# Reading an antibody interface on an S1 motif domain

A phenylalanine sits beside a proline in one loop of this target, offering an aromatic ring to any partner that can cover it. The target is an S1 motif domain-containing protein from Spirosomataceae, possibly just one domain of it, and the binder is an antibody Fv. All structures and effects on binding here come from computer prediction, not measurement.

Target: MTWQEAKKEYVIGQKIEGKVIYKAPFGDFIDLGVNQEFTVLIQIVDIFNMTEDNYKNKNYHPLGSIVSGIIIGFREHDKQIIFSQKT

Starting design: VH: QVQLVQSGAEVKKPGSSVKVSCKASGYTSTSLFFHWVRQAPGQGLEWIGWIYLKSGITEYNEKFKGKATITADESTNTAYMELSSLRSEDTAVYYCARGSGSFTLEYWGQGTLVTVSS VL: DIQMTQSPSTLSASVGDRVTITCRSSQSLSGIIRNLPPEWYQQKPGKAPKLLIYKTSNLQSGVPARFSGSGSGTEFTLTISSLQPDDFATYYCFQEFQVPVTFGQGTKVEVK

This is the structural model for those sequences.
Amino acid sequence: MTWQEAKKEYVIGQKIEGKVIYKAPFGDFIDLGVNQEFTVLIQIVDIFNMTEDNYKNKNYHPLGSIVSGIIIGFREHDKQIIFSQKT
Amino acid sequence: QVQLVQSGAEVKKPGSSVKVSCKASGYTSTSLFFHWVRQAPGQGLEWIGWIYLKSGITEYNEKFKGKATITADESTNTAYMELSSLRSEDTAVYYCARGSGSFTLEYWGQGTLVTVSS
Amino acid sequence: DIQMTQSPSTLSASVGDRVTITCRSSQSLSGIIRNLPPEWYQQKPGKAPKLLIYKTSNLQSGVPARFSGSGSGTEFTLTISSLQPDDFATYYCFQEFQVPVTFGQGTKVEVK
Repeated sequence: MTWQEAKKEYVIGQKIEGKVIYKAPFGDFIDLGVNQEFTVLIQIVDIFNMTEDNYKNKNYHPLGSIVSGIIIGFREHDKQIIFSQKT
Repeated sequence: QVQLVQSGAEVKKPGSSVKVSCKASGYTSTSLFFHWVRQAPGQGLEWIGWIYLKSGITEYNEKFKGKATITADESTNTAYMELSSLRSEDTAVYYCARGSGSFTLEYWGQGTLVTVSS
Repeated sequence: DIQMTQSPSTLSASVGDRVTITCRSSQSLSGIIRNLPPEWYQQKPGKAPKLLIYKTSNLQSGVPARFSGSGSGTEFTLTISSLQPDDFATYYCFQEFQVPVTFGQGTKVEVK
């Protein structure tokens, strides 16, 4: 799925679900299972019930786990979908 | 347009502390990660740590744990960094910078010179 | 920790020269996720750093087209196709994918 296709397929407010494929210091990158040519990111600030302890222990969203949330934005320069677990 | 304005230069004696501020203006709600970066005279850039303004979640470079304390005040869109037990080696320009969701540092404060001398 | 090692540390050049600065990472940065580090920053004396290139090869808005970035794996370059007087500065590469996030030690581009 290309970035142009993704912008047509997905909308702000839509629920998405996918697998954690990389854990960065600022958030988790998600695979939607659509052979994506774009990135999907949930930032640590948008993770439900994130605490300092959970963050420091890396005790949230294990690599390979399934996570879900609501699309809150599209970053054109990054070709990136941003989503949130905080409604 | 995001602007980061830092507090003014400080001259401190060894053993004292200093608190530098960084106020963001023109900012909307997306991602408010504030990074602190050090540059000693004639030296390169060195990352100190970050804070997420809304939750106070922090991450530190291990080198600066116990030296730097990063805090924030969401109501004023201001991040702070306190340096404790100052030594001459802490003489540097301290920058704040805004990270995007991928921590690309697009916006930088003007820098705050902290001079530690006896 | 991911170390970023720049070469050369200092580069003397004339206006009009093609300038190439190299940054090597201690671990691979490419192939993990699309649109990954490094970034490249320019810094002039007494001023804050300025973003030039993000995610290896993307030109930041407002940056002249003579700047370009490339690379993969552990080796990355910043290129200035025709050096201008405004380009005499220090350049840093940066990675933010692993804590501690790290800068290269810098490359000073100075007048020959």

H: and L: mark the binder's heavy and light chains, numbered sequentially; unprefixed residues belong to the target. Each mutant is built on and compared with the template, the best design so far.

## Mutant 1

What happens to binding when the binder carries H:Thr58Val + L:Val99Ser?

Prediction: Binding probably improves, and this becomes the template. The starting design has no reliable docked position. Now H:Val58 in CDR-H2 grazes Glu52, and L:Ser99 in CDR-L3 grazes Pro25. Such faint contacts do not explain the gain.

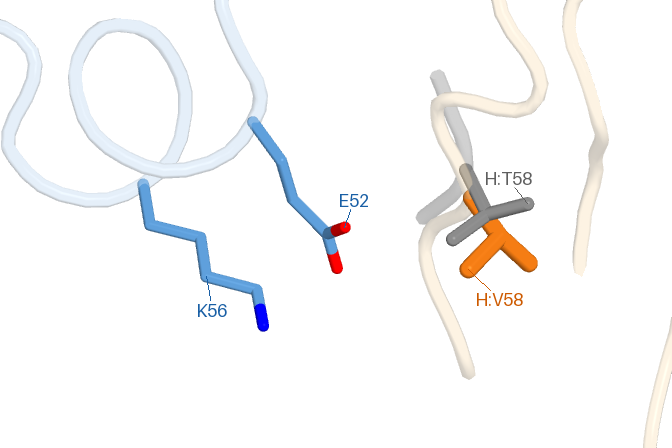
H:Thr58Val near Glu52 and Lys56, with the old side chain gray, the new one orange and target residues blue. Here and below, any dashes link polar atoms that lie close in one sampled model; the text goes by what most predictions agree on, which may be fewer bonds.

## Mutant 2

Does H:Ile57Asn + H:Ser102Phe impair binding?

Prediction: Yes, severely; the model cannot place the binder reliably. In the template, H:Ile57 in CDR-H2 rests against Thr51 and Tyr55, and H:Ser102 in CDR-H3 against Phe26. Asparagine may offer too little nonpolar surface, or phenylalanine too much bulk.

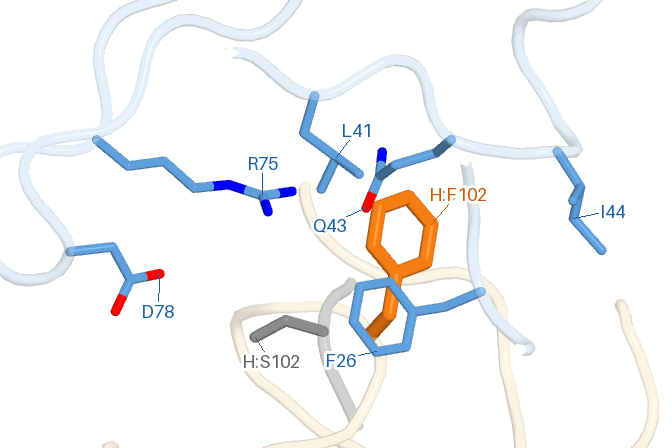
H:Ser102Phe laid onto the template's pose, near Phe26, Arg75 and Asp78.

## Mutant 3

Would H:Phe103Arg + L:Phe97Leu be a gain or a loss?

Prediction: A large loss, leaving the pose uncertain. In the template, H:Phe103 in CDR-H3 covers Pro25 and Phe26, while L:Phe97 in CDR-L3 lies against Tyr22 and hydrogen-bonds to it through the backbone. Charged arginine seems ill suited to the nonpolar loop, though either swap could be responsible.

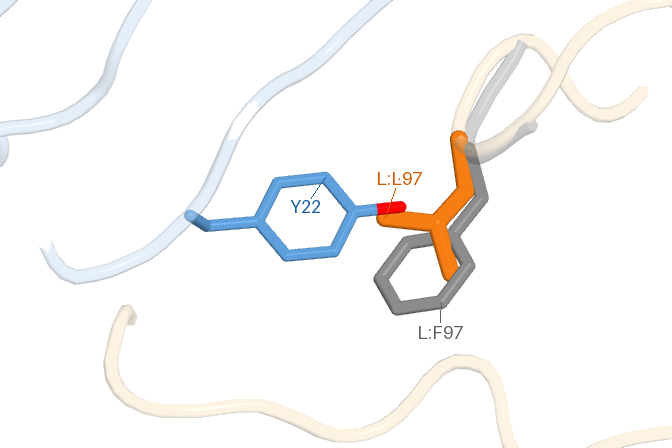
L:Phe97Leu laid onto the template's pose, beside Tyr22.

## Mutant 4

How does binding respond to H:Gly101Leu + H:Phe103Ser?

Prediction: It probably deteriorates sharply, with no dependable pose. H:Gly101 in CDR-H3 only skims Phe26, Gln43 and Arg75, so leucine adds bulk at a light contact. Serine removes the ring covering Pro25 and Phe26, plausibly the greater cost.

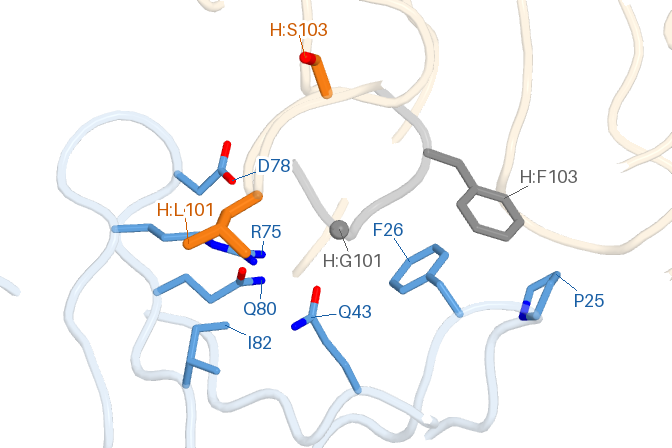
H:Gly101Leu + H:Phe103Ser laid onto the template's pose, near Pro25, Phe26, Gln43 and Arg75.

## Mutant 5

Does H:Ser102Asn + H:Phe103Leu + L:Lys55Ser weaken binding?

Prediction: Yes, greatly, and docking becomes uncertain. Both heavy-chain swaps alter contacts with Phe26, while L:Lys55 in CDR-L2 only brushes Asp78 in the template. Leucine keeps position 103 hydrophobic, so the flat ring itself may matter, although no mutant changes it alone.

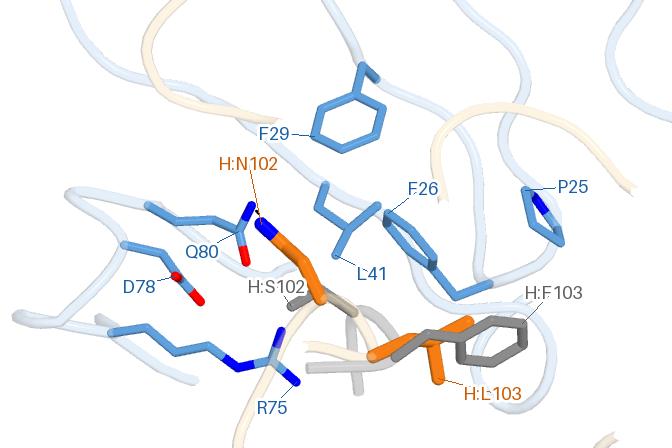
H:Ser102Asn + H:Phe103Leu near Pro25, Phe26 and Arg75.

## Mutant 6

Is L:Arg34Pro + L:Glu96Gly a gain or a loss?

Prediction: Neither, so the template stays. Position 34 in CDR-L1 trades contact with Glu37 for Thr39, and position 96 in CDR-L3 goes from resting on Phe26 to skimming it and Pro25. H:Ile57 gains Ile44, while H:Glu59 loses its hydrogen bond to Tyr55. Both replaced side chains appear dispensable.

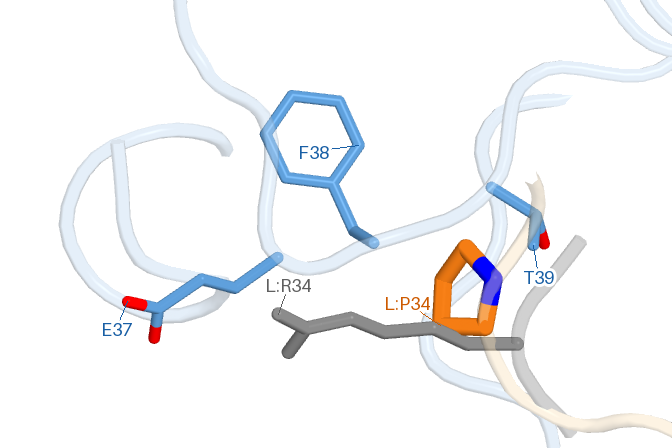
L:Arg34Pro near Glu37, Phe38 and Thr39.

## Mutant 7

What happens to binding with H:Ser100Lys + L:Ser99Leu?

Prediction: It probably falls steeply, and no clear pose emerges. In the template, H:Ser100 in CDR-H3 lightly touches Gln43 and Arg75, and L:Ser99 grazes Pro25. Lysine may be repelled by Arg75, or leucine may crowd the proline.

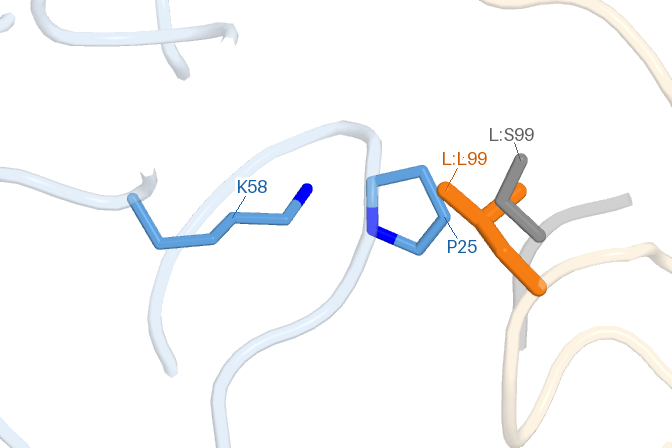
L:Ser99Leu near Pro25 and Lys58.

## Mutant 8

Does H:Phe33Met + H:Ile57Thr impair binding?

Prediction: Yes, severely, with no trustworthy pose. The swaps replace the CDR-H1 ring lying on Ile44 and Val45 and shorten the side chain against Thr51 and Tyr55. As in mutant 2, a more polar residue at 57 accompanies the loss, suggesting that hydrophobic contact matters there.

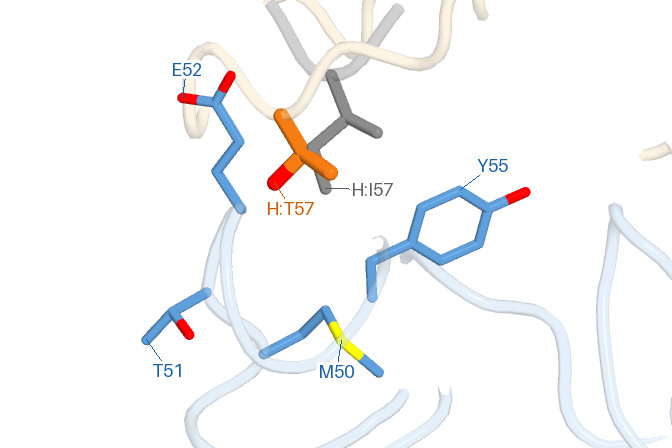
H:Ile57Thr near Met50, Thr51 and Tyr55.

## Mutant 9

Would H:Ser102Asp + L:Phe97Met be a gain or a loss?

Prediction: A gain, and both swaps enter the template. H:Asp102 keeps the Phe26 contact and adds a salt bridge to Arg75, despite the like charge of nearby Asp78. Flexible L:Met97 retains the packing and backbone hydrogen bond with Tyr22 and also reaches Phe26 and Phe29. Either could drive the improvement.

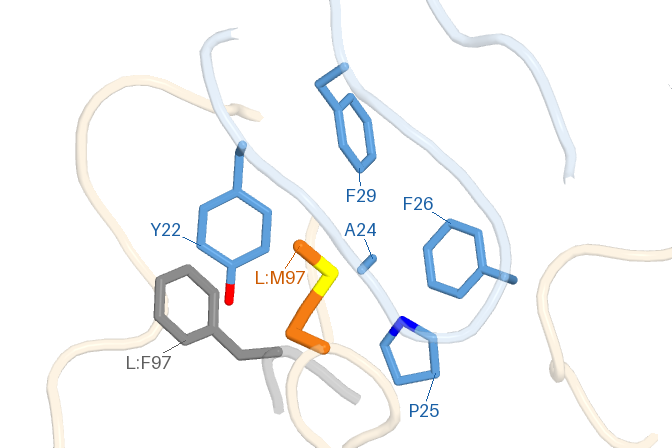
L:Phe97Met near Tyr22, Phe26 and Phe29.

## Mutant 10

How does binding change with H:Ser55Leu + H:Gly101Phe?

Prediction: It probably deteriorates. Position 55 in CDR-H2, previously without a lasting contact, now meets Met50. H:Phe101 keeps glycine's backbone hydrogen bond to Gln43 and packs against Gln43 and Arg75. However, H:Ile57 loses Met50 and Thr51, and H:Phe33 loses Val45. The leucine may displace its neighbors' contacts.

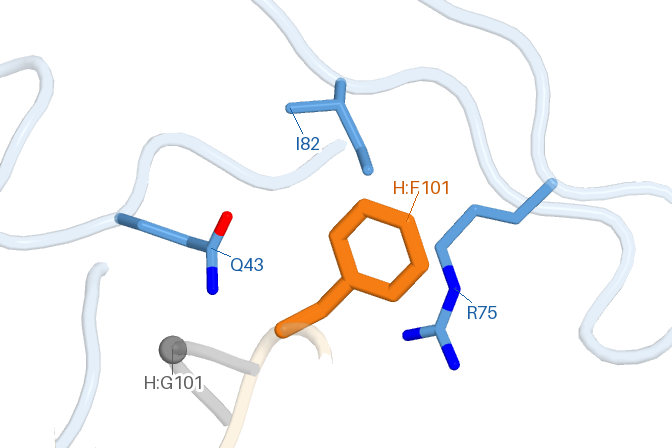
H:Gly101Phe near Gln43, Arg75 and Ile82.

## Mutant 11

Does H:Phe33Asp + H:Val58Leu + H:Gly101Phe impair binding?

Prediction: No, binding improves, and all three swaps are kept. H:Phe101 adds packing on Gln43 while preserving the backbone hydrogen bond. H:Leu58 brushes Glu52 and Tyr55, where valine brushed Glu52 and Lys56. H:Asp33 gives up Ile44 and Val45, and H:Ile57 loses Thr51. The contacts leave the gain largely unexplained, but suggest that H:Phe33 is expendable and that H:Phe101 is not inherently harmful.

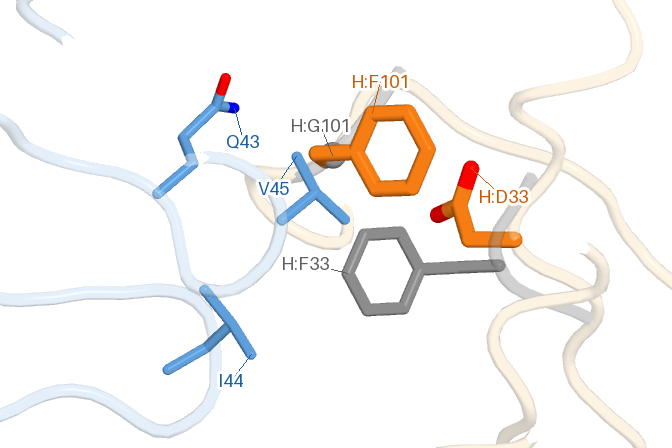
H:Gly101Phe + H:Phe33Asp near Gln43, Ile44 and Val45.

## Mutant 12

Is L:Arg34Ala + L:Glu96Asn a gain or a loss?

Prediction: Neither; the template is unchanged. Alanine only grazes Thr39, giving up arginine's packing and hydrogen bond to the Glu37 backbone but also its like-charge approach to Lys79. L:Asn96 loosens contact with Phe26, and H:Glu59 gains a salt bridge to Lys58. These changes may roughly cancel.

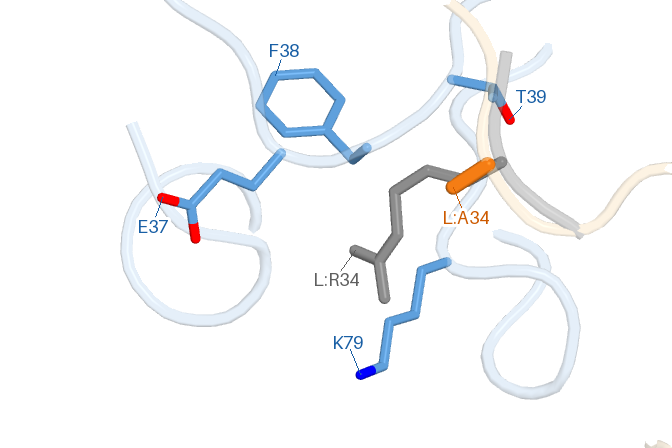
L:Arg34Ala near Glu37, Thr39 and Lys79.

## Mutant 13

What happens to binding with H:Phe101Leu + H:Asp102Glu?

Prediction: It probably weakens. H:Leu101 lies against Gln43 and Arg75 but loses the backbone hydrogen bond. The longer H:Glu102 keeps Phe26, reaches Leu41 and hydrogen-bonds to Gln80. It also drops the Arg75 salt bridge while staying near Asp78, perhaps leaving that repulsion uncompensated.

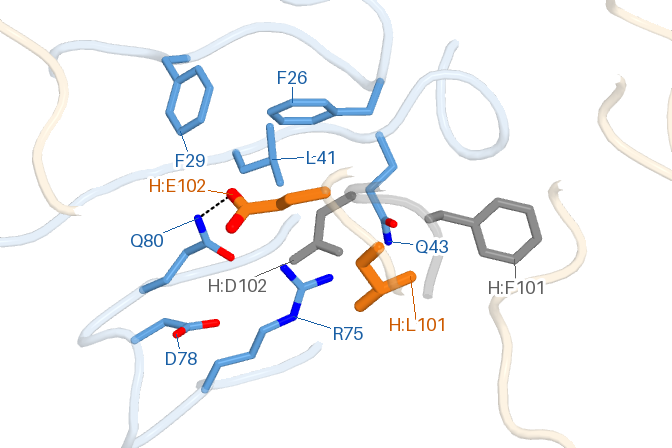
H:Asp102Glu + H:Phe101Leu near Phe26, Gln43, Arg75, Asp78 and Gln80.

## Mutant 14

Does H:Asp102Leu + L:Ile33Phe impair binding?

Prediction: Yes, it does. H:Leu102 contacts Phe26, Ile44 and Val45 but cannot pair with Arg75. In CDR-L1, L:Phe33 keeps Ile21 but exchanges Tyr22 and Phe29 for Thr39. H:Trp50 gains Ile44, while H:Phe101 loses its Gln43 hydrogen bond and L:Arg34 its packing on Glu37. The new hydrophobic contacts apparently fail to repay these losses.

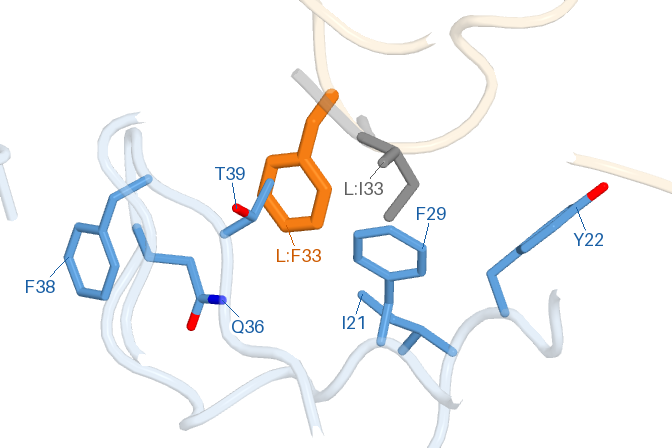
L:Ile33Phe near Ile21, Tyr22, Phe29 and Thr39.

## Mutant 15

Would H:Asp102Asn + L:Asn35Asp be a gain or a loss?

Prediction: Neither one, so the template stands. H:Asn102 stays on Phe26, replaces the salt bridge with hydrogen bonds to Arg75 and Gln80, and avoids Asp78's repulsion. L:Asp35 in CDR-L1 loses asparagine's hydrogen bond to the Asp78 backbone, and H:Phe101 leaves Gln43. A short polar residue seems sufficient at 102, which shifts suspicion for mutant 5 toward its other swaps.

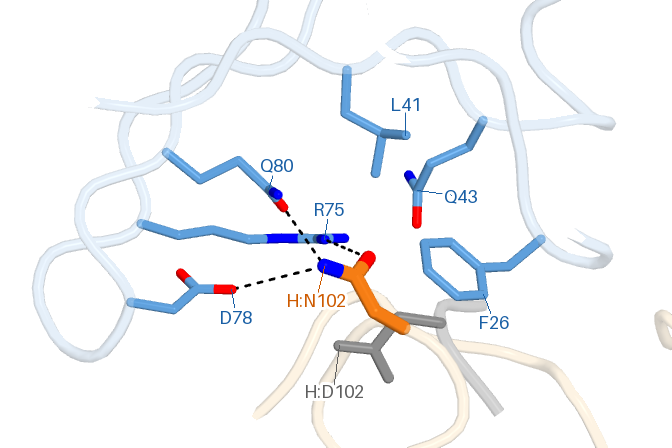
H:Asp102Asn near Phe26, Arg75, Asp78 and Gln80.

## Mutant 16

How does binding respond to H:Lys54Gly + L:Glu96Pro?

Prediction: It probably improves, and both swaps are kept. Position 54 in CDR-H2 has no persistent contact before or after, and L:Pro96 only skims Pro25 and Phe26, where glutamate rested on Phe26. H:Phe101 moves from Gln43 to His77, and H:Asp102 gains a hydrogen bond to Gln80. The benefit may come indirectly, through altered loop shape.

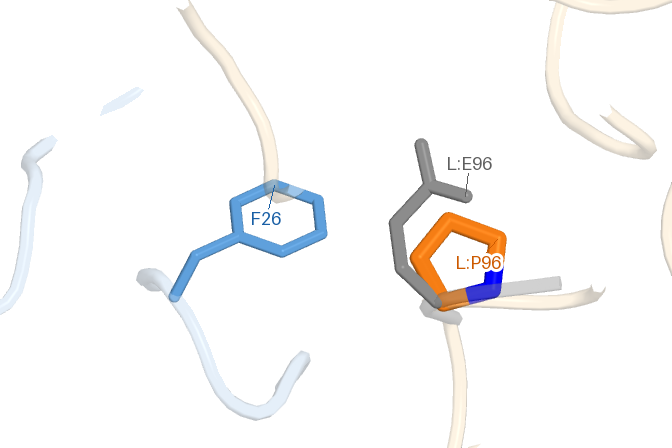
L:Glu96Pro beside Phe26.

## The best design

Mutant 16 is the best overall, with a confident modelled interface and far better predicted binding than the start. It carries H:Phe33Asp + H:Lys54Gly + H:Thr58Leu + H:Gly101Phe + H:Ser102Asp + L:Glu96Pro + L:Phe97Met + L:Val99Ser.

Final design: VH: QVQLVQSGAEVKKPGSSVKVSCKASGYTSTSLDFHWVRQAPGQGLEWIGWIYLGSGILEYNEKFKGKATITADESTNTAYMELSSLRSEDTAVYYCARGSFDFTLEYWGQGTLVTVSS VL: DIQMTQSPSTLSASVGDRVTITCRSSQSLSGIIRNLPPEWYQQKPGKAPKLLIYKTSNLQSGVPARFSGSGSGTEFTLTISSLQPDDFATYYCFQPMQSPVTFGQGTKVEVK

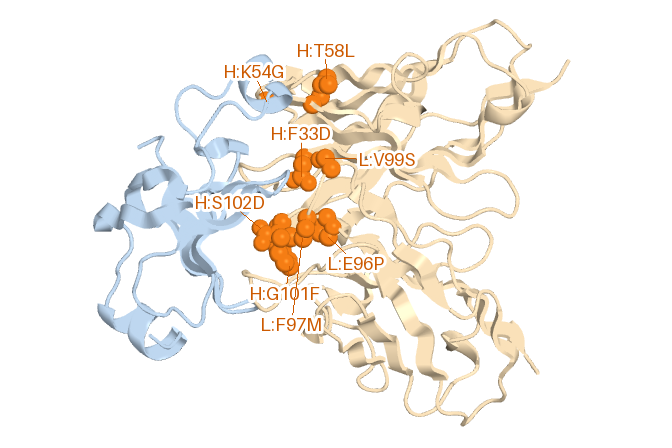
The final complex, with the target pale blue, the binder pale orange and side chains that differ from the start as orange spheres.

## What this target wants

Since swaps always come in combination, these preferences are inferences. The predictions favor nonpolar cover for the patch around Phe26: an aromatic H:Phe103 on Pro25 and Phe26, flexible L:Met97 across Tyr22, Phe26 and Phe29, and aliphatic L:Ile32, L:Ile33 and L:Leu36 along Ile21, Tyr22 and Phe29.

Beside that patch, they favor aspartate or asparagine at H:102, short and polar enough to engage Arg75 and Gln80. Nearby, H:Phe101 and L:Tyr54 flank His77, and L:Lys55 forms a salt bridge with Asp78.

On the helical side, they favor hydrophobic H:Ile57 against Met50 and Tyr55. H:Trp50 and H:Glu59 also hold Tyr55, while H:Tyr52 covers Ile44 and Val45. L:34 and L:96 tolerate varied side chains.

The predictions argue against replacing H:Phe103, making H:57 polar, or putting glutamate or bulky hydrophobic residues at H:102. More tentatively, they disfavor leucine at H:55, H:101 or L:99, lysine at H:100 and phenylalanine at L:33.